The target is a bacterial phospholipid-binding protein of the PBP family, possibly a single domain of it. The site lies toward its N-terminal end, where strands and neighbouring loops present a mix of hydrophobic side chains, charged side chains and exposed backbone. The binder is a nanobody of 118 residues, numbered sequentially along the chain rather than by an antibody scheme. All structures here are computed, so every effect on binding is a prediction and not a measurement.

Target sequence: MSLTLLSGVFRHDHHIPAKYTCDGEDTSPPLEWAGIPRGTRSLALVCDDPDAPGGTFHHWAVWDLPPETTFLEEGFSSPGAPGRFPEGTNDFGRPAYGGPCPPGGHGTHHYRFRLLALDVDHLDLPADATVTQVEEAAGGHVLAETELVGHYEREG

Starting nanobody: QVKLEESGGGLVQAGGSLRLSCAASGRSLSNYFVGWFRQTPGKERELVAAILRRDGTTHYADSVKGRFTISRDNAKSTVYLQMNSLKPEDTAVYYCAADGGGREEDYWGPGTQVTVSS

This is the structural model for those sequences.
């Protein structure tokens, strides 16, 4: 089975509900996956927006997920959740999920949730690592990668 | 070990229906991601429908949403794919698969051919 990433609240290439954006509760969406390849020792999840005016905008990174992890619950990105894992500093400046918040009138943006299956059990990163630093540390260790794309747009 | 076997494939006219069954033996599929995939020659396997393990939410590819329904009968350890309003584009080998997570290999059935004629 190829590595597959799904959400119970939006389909690939479809609209992300406002609940998971700056126009709502700005909570992380539920995510589930399957097809983790043999030899996987950890997982990382990142979210970015390549359509942002200043270049790719980084919304989320989670790393050092154990390979037996098969989902992240809605609102996983919050203090005190059981099984909490390291989160990267997003381009809003927070070590957490920051939802879609494109400029008004800029048209549809594409938010890429990417799951990386890694052949190492740990990434040697500081607590304040950026999303880009998580991606760079994962480089060379990726056994498989998949993506789930959501759309969001704000009126001008 | 889990063993999966598909049945219910065959030849059907466009607009027709088929119901595929995937029987599991060996272990219960509770706590598994379970899905139907299809493959045409020269292409990668495509996820068609799935039952998500966390809350039993069903998921469908855009090409089949509204026409296909995935369901599970836990008493029979069987997963079904009801395929309605079939199109020639649905012609493929259909595979049932179950995934137990990153420390366990995926289980696949041998596949069943579905052929939709004009």

The starting nanobody is the initial running best. The first design makes the swap R53M in CDR2, where the arginine lies against target E32 and T70 and hydrogen-bonds to T70 and the backbone of target W33. Its own backbone also bonds to E32. The swap is predicted to be severely damaging, and no reliable binding pose emerges. Methionine is long and flexible too, but probably cannot replace arginine's hydrogen bonds or its positive charge beside an acidic residue.

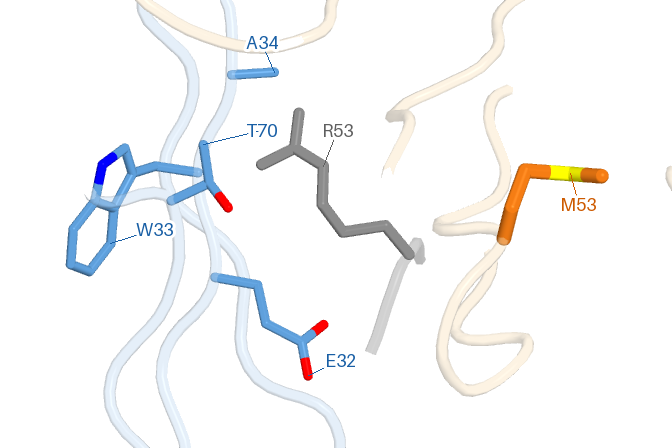
R53M near target E32, W33, A34 and T70, with the old side chain in gray, the new one in orange and target residues in blue. These views use one predicted model apiece and draw its polar contacts as dashes; the text goes by what most predictions agree on, which may be fewer bonds.

D99K reverses a charge in CDR3. The aspartate rests on target M1 and A34 and hydrogen-bonds to the backbone of G35. Predicted binding is much weaker, with no trustworthy pose. A short carboxylate can accept a hydrogen bond from a backbone amide, whereas lysine cannot and may also be too long here.

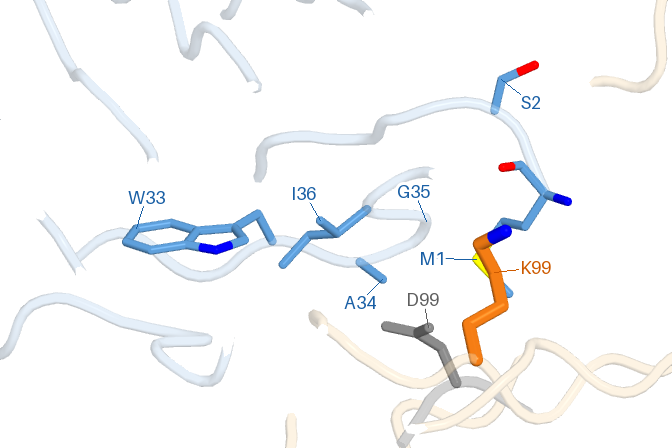
D99K, laid onto the earlier design's pose, with target M1, S2 and W33 through I36.

R53Y + R103Y replaces the arginine beside target E32 and T70 along with a CDR3 arginine that forms a salt bridge to target E68. The pair comes out far behind in the prediction, and the model cannot place the binder with confidence. Losing positive charge near acidic residues is a plausible cause, though the blame cannot be divided between the swaps.

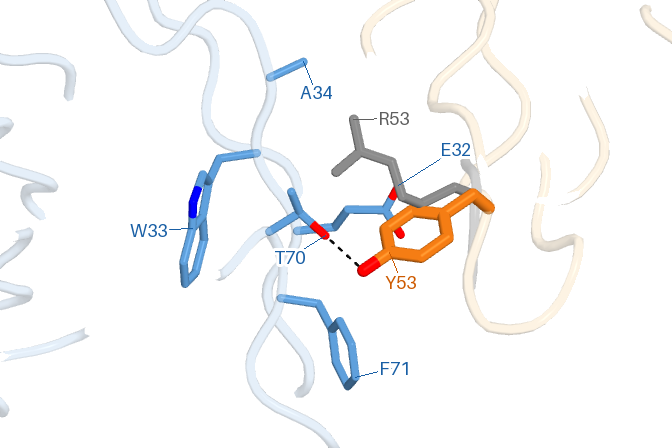
R53Y with target E32, W33, A34, T70 and F71.

Y32F removes a hydroxyl from a CDR1 tyrosine that has no consistent contact with the target. It is predicted to be tolerated, leaving binding about the same. The phenylalanine makes no lasting contact either, which probably explains the indifference. The starting nanobody remains the running best.

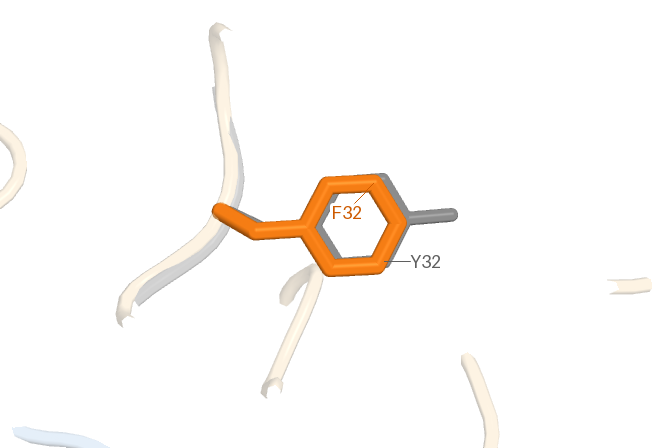
Y32F, with no target residue close enough to be drawn.

L52W enlarges a CDR2 leucine that sits against target L6 and E32. Predicted binding weakens sharply, and no dependable pose is found. The space between those residues may be too tight for an indole ring.

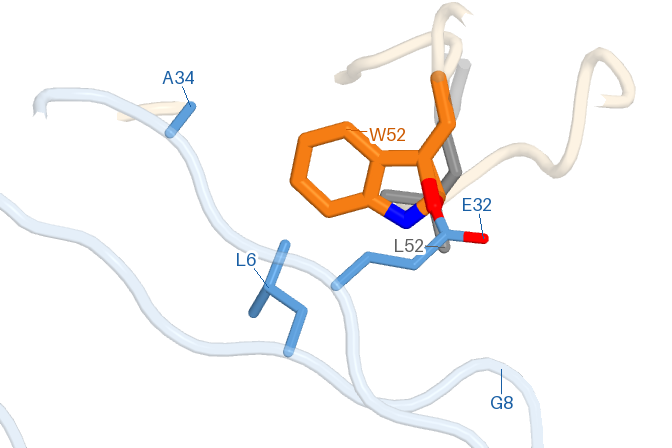
L52W beside target L6, G8, E32 and A34.

F33I changes the CDR1 phenylalanine that nestles among target M1, L6 and A34. This design falls far behind in the prediction and has no convincing pose. Isoleucine is hydrophobic, but its shorter, branched shape probably cannot cover the same patch as a flat ring.

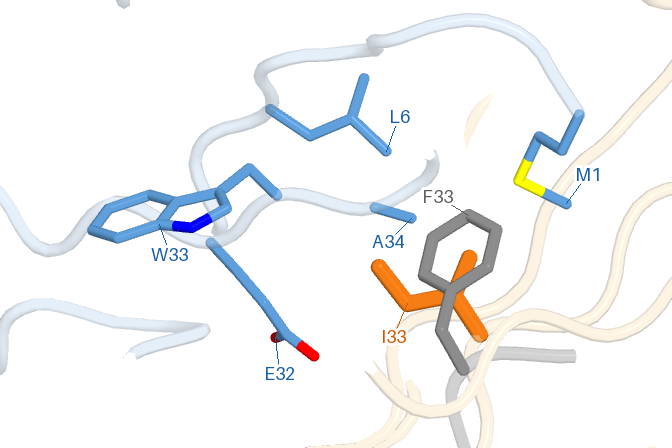
F33I with target M1, L6, E32, W33 and A34.

F33L puts leucine in place of that same ring on target M1, L6 and A34. It is predicted to be strongly damaging. The leucine keeps A34 and touches target E32, but reaches neither M1 nor L6. Binder L47 also loses L6 and binder R54 loses target E73, although R53 gains a hydrogen bond to the backbone of target T70. Hydrophobicity alone seems insufficient without phenylalanine's reach.

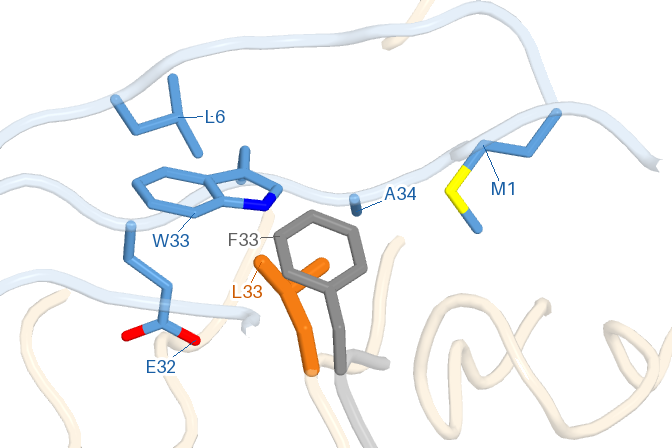
F33L with target M1, L6, E32, W33 and A34.

A50G + R53L alters CDR2 at an alanine that only grazes target L6 and at the arginine bonded to target W33 and T70. Predicted binding is far weaker, and the pose is uncertain. Leucine lacks arginine's polar groups and glycine may loosen the backbone, so either could contribute.

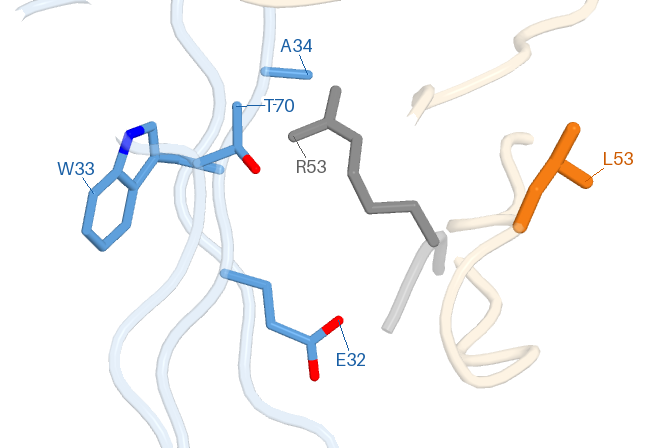
R53L near target E32, W33, A34 and T70.

R53P + D106E pairs another replacement of the arginine at target E32 and T70 with a change in CDR3, where the aspartate touches target M1 and hydrogen-bonds to its backbone. The prediction puts this design far behind. The glutamate preserves both interactions with M1, but the proline merely brushes E32. Binder F33 loses target L6, and binder D55 approaches the like-charged E32, while binder Y60 gains a backbone hydrogen bond to target R11. Proline, which has neither a backbone NH nor a polar side chain, is the likelier culprit, though it is not tested alone.

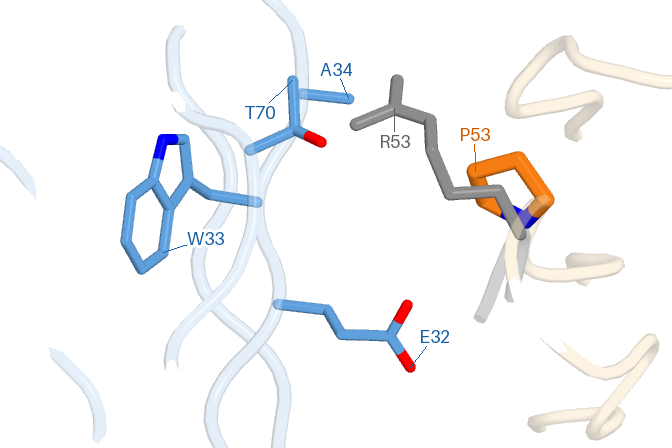
R53P with target E32, W33, A34 and T70.

D106T replaces only the aspartate that touches and hydrogen-bonds to target M1. It is predicted to be advantageous and becomes the running best. Threonine still rests on M1 but gives up the hydrogen bond, and binder R54 loses target E73. These contacts do not explain the gain, although a small neutral residue may be cheaper to bury beside methionine than a charged one.

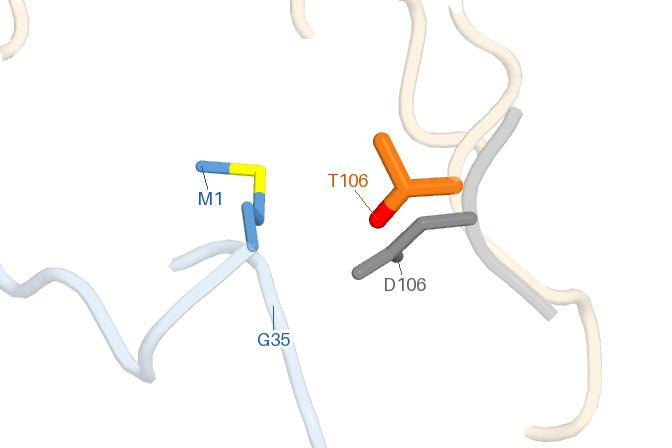
D106T beside target M1 and G35.

F33L is now tried with T106 in place, again replacing the ring on target M1, L6 and A34. Predicted binding is weaker than for the running best. Leucine once more touches target E32 and A34 while missing M1 and L6. Seeing this in both backgrounds supports the inference that the ring's coverage matters.

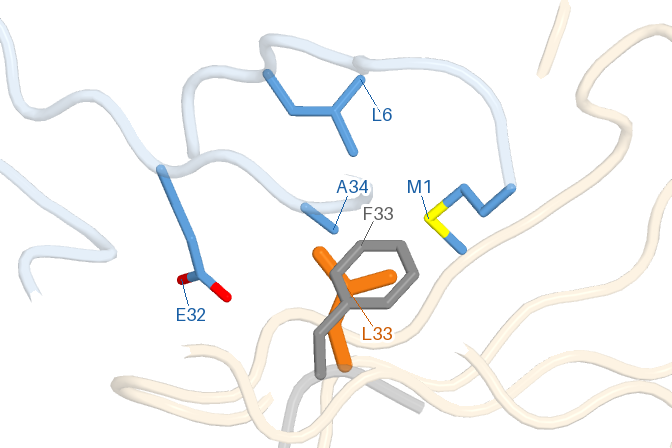
F33L with target M1, L6, E32 and A34.

In the running best, R53 has its earlier contacts plus a salt bridge to target E32, while G102 in CDR3 lightly skims target I36, P67, E68 and T70. R53G + G102L changes both and comes out behind in the prediction. Glycine retains only the backbone hydrogen bond to E32, and binder D55 again moves near that acid. The new leucine rests on P67, which perhaps fails to make up for the missing arginine.

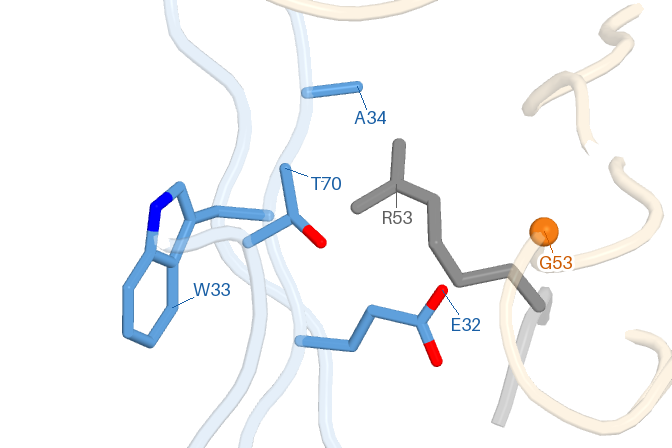
R53G near target E32, W33, A34 and T70.

E104D shortens a CDR3 glutamate that makes no persistent target contact. Predicted binding is stronger, so the swap joins D106T in the running best. The aspartate lies against target R38, and its backbone hydrogen-bonds to that of target I36. Binder R103 now touches target T40 and P67 and bonds to the T40 backbone. Meanwhile, R53 loses its salt bridge to target E32 and its bond to target W33, and binder E105 loses its salt bridge to R38. The shorter side chain seems to let CDR3 settle against the target loop, outweighing those losses.

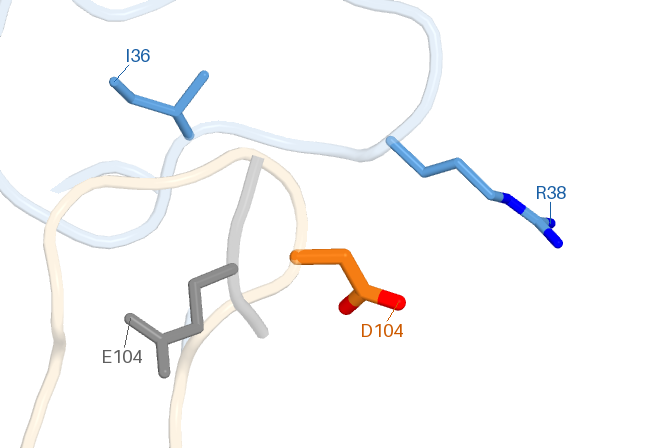
E104D with target I36 and R38, the old binder laid onto the new pose.

L52Y + H59L changes the CDR2 leucine on target L6 and E32 together with a histidine that also touches L6. The combination is predicted to be very damaging and yields no credible pose. Crowding by a large ring at 52 would fit the tryptophan result, but removing the histidine could matter too.

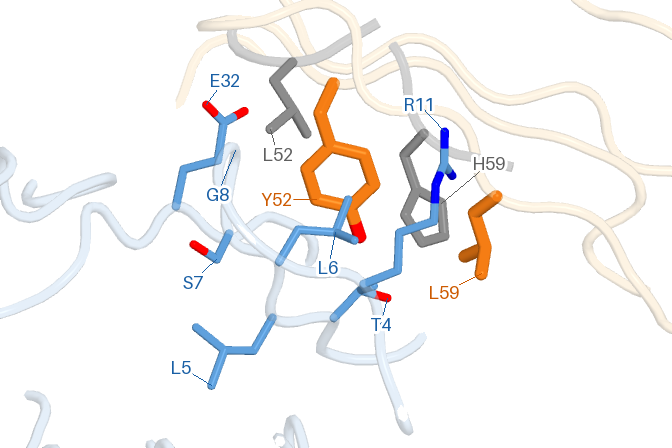
L52Y + H59L with target T4 through G8, R11 and E32.

L52N + R103P replaces that leucine on target L6 and E32, along with the arginine now lying on target T40 and P67 and bonded to the T40 backbone. This design comes out ahead in the prediction, and both swaps enter the running best. Asparagine leaves L6 and hydrogen-bonds to E32, as binder H59 now does too. The backbones of binder R53 and R54 release E32, and binder T57 loses target G8. Proline gives up the bond to T40 but fits against target I36, T40 and P67. A compact amide plausibly suits the glutamate, and proline may stiffen CDR3 against a largely nonpolar patch, but neither can be credited separately.

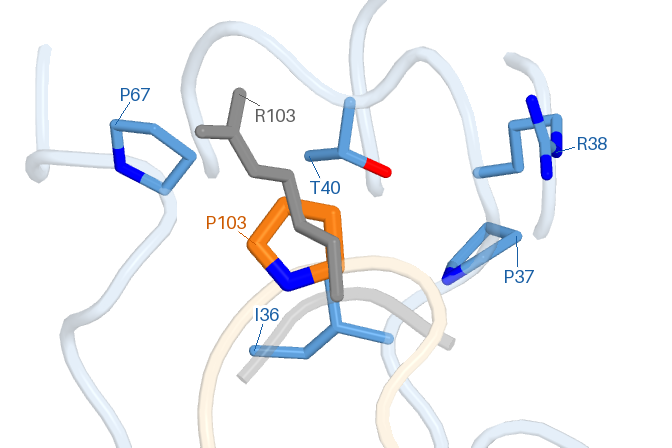
R103P with target I36, P37, R38, T40 and P67.

T106K puts a long, positive side chain where threonine touches target M1. Predicted binding is much weaker. Lysine leaves M1 for target G35 and hydrogen-bonds to the I36 backbone, while binder P103 loses I36, T40 and P67. Binder D99 gains contact with M1 and H59 bonds to the backbone of target S7, but the lysine appears to dislodge a more valuable part of CDR3. The swap is not kept.

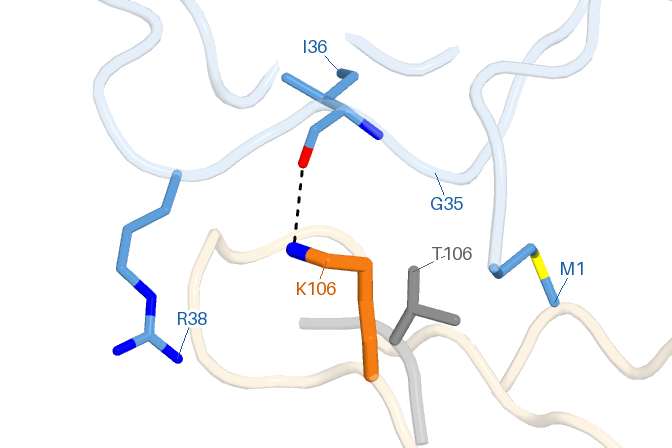
T106K with target M1, G35, I36 and R38.

The best design overall carries L52N + R103P + E104D + D106T. It comes out far ahead of the starting nanobody in the prediction, with a confidently modelled interface.

Final sequence: QVKLEESGGGLVQAGGSLRLSCAASGRSLSNYFVGWFRQTPGKERELVAAINRRDGTTHYADSVKGRFTISRDNAKSTVYLQMNSLKPEDTAVYYCAADGGGPDETYWGPGTQVTVSS

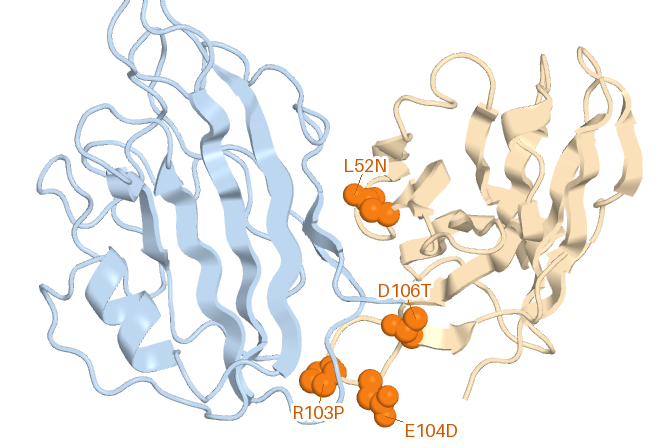
The whole final complex, with the target in pale blue, the binder in pale orange and side chains that differ from the start as orange spheres.

The predictions favor a binder that covers target M1, L6 and A34 with phenylalanine at 33, supported by framework F37, L47 and W108 and a small, neutral threonine at 106. Along the target loop from G35 to T40, they favor short acids: binder D99 bonds to the G35 backbone, and D104 pairs backbones with I36 and, in the final model, forms a salt bridge to R38. Proline at 103 against target I36 and P67 is favored in combination with asparagine at 52, which joins binder H59 in hydrogen-bonding to target E32. Binder D62 pairs with target R11 and binder R54 rests on target F71, though neither position was varied.

Arginine is the safest choice at 53, since every design replacing it falls behind, but it has no steady contact in the final model and was not retested there. The predictions argue against aliphatic substitutes at 33, bulky aromatics at 52, and lysine at 99 or 106.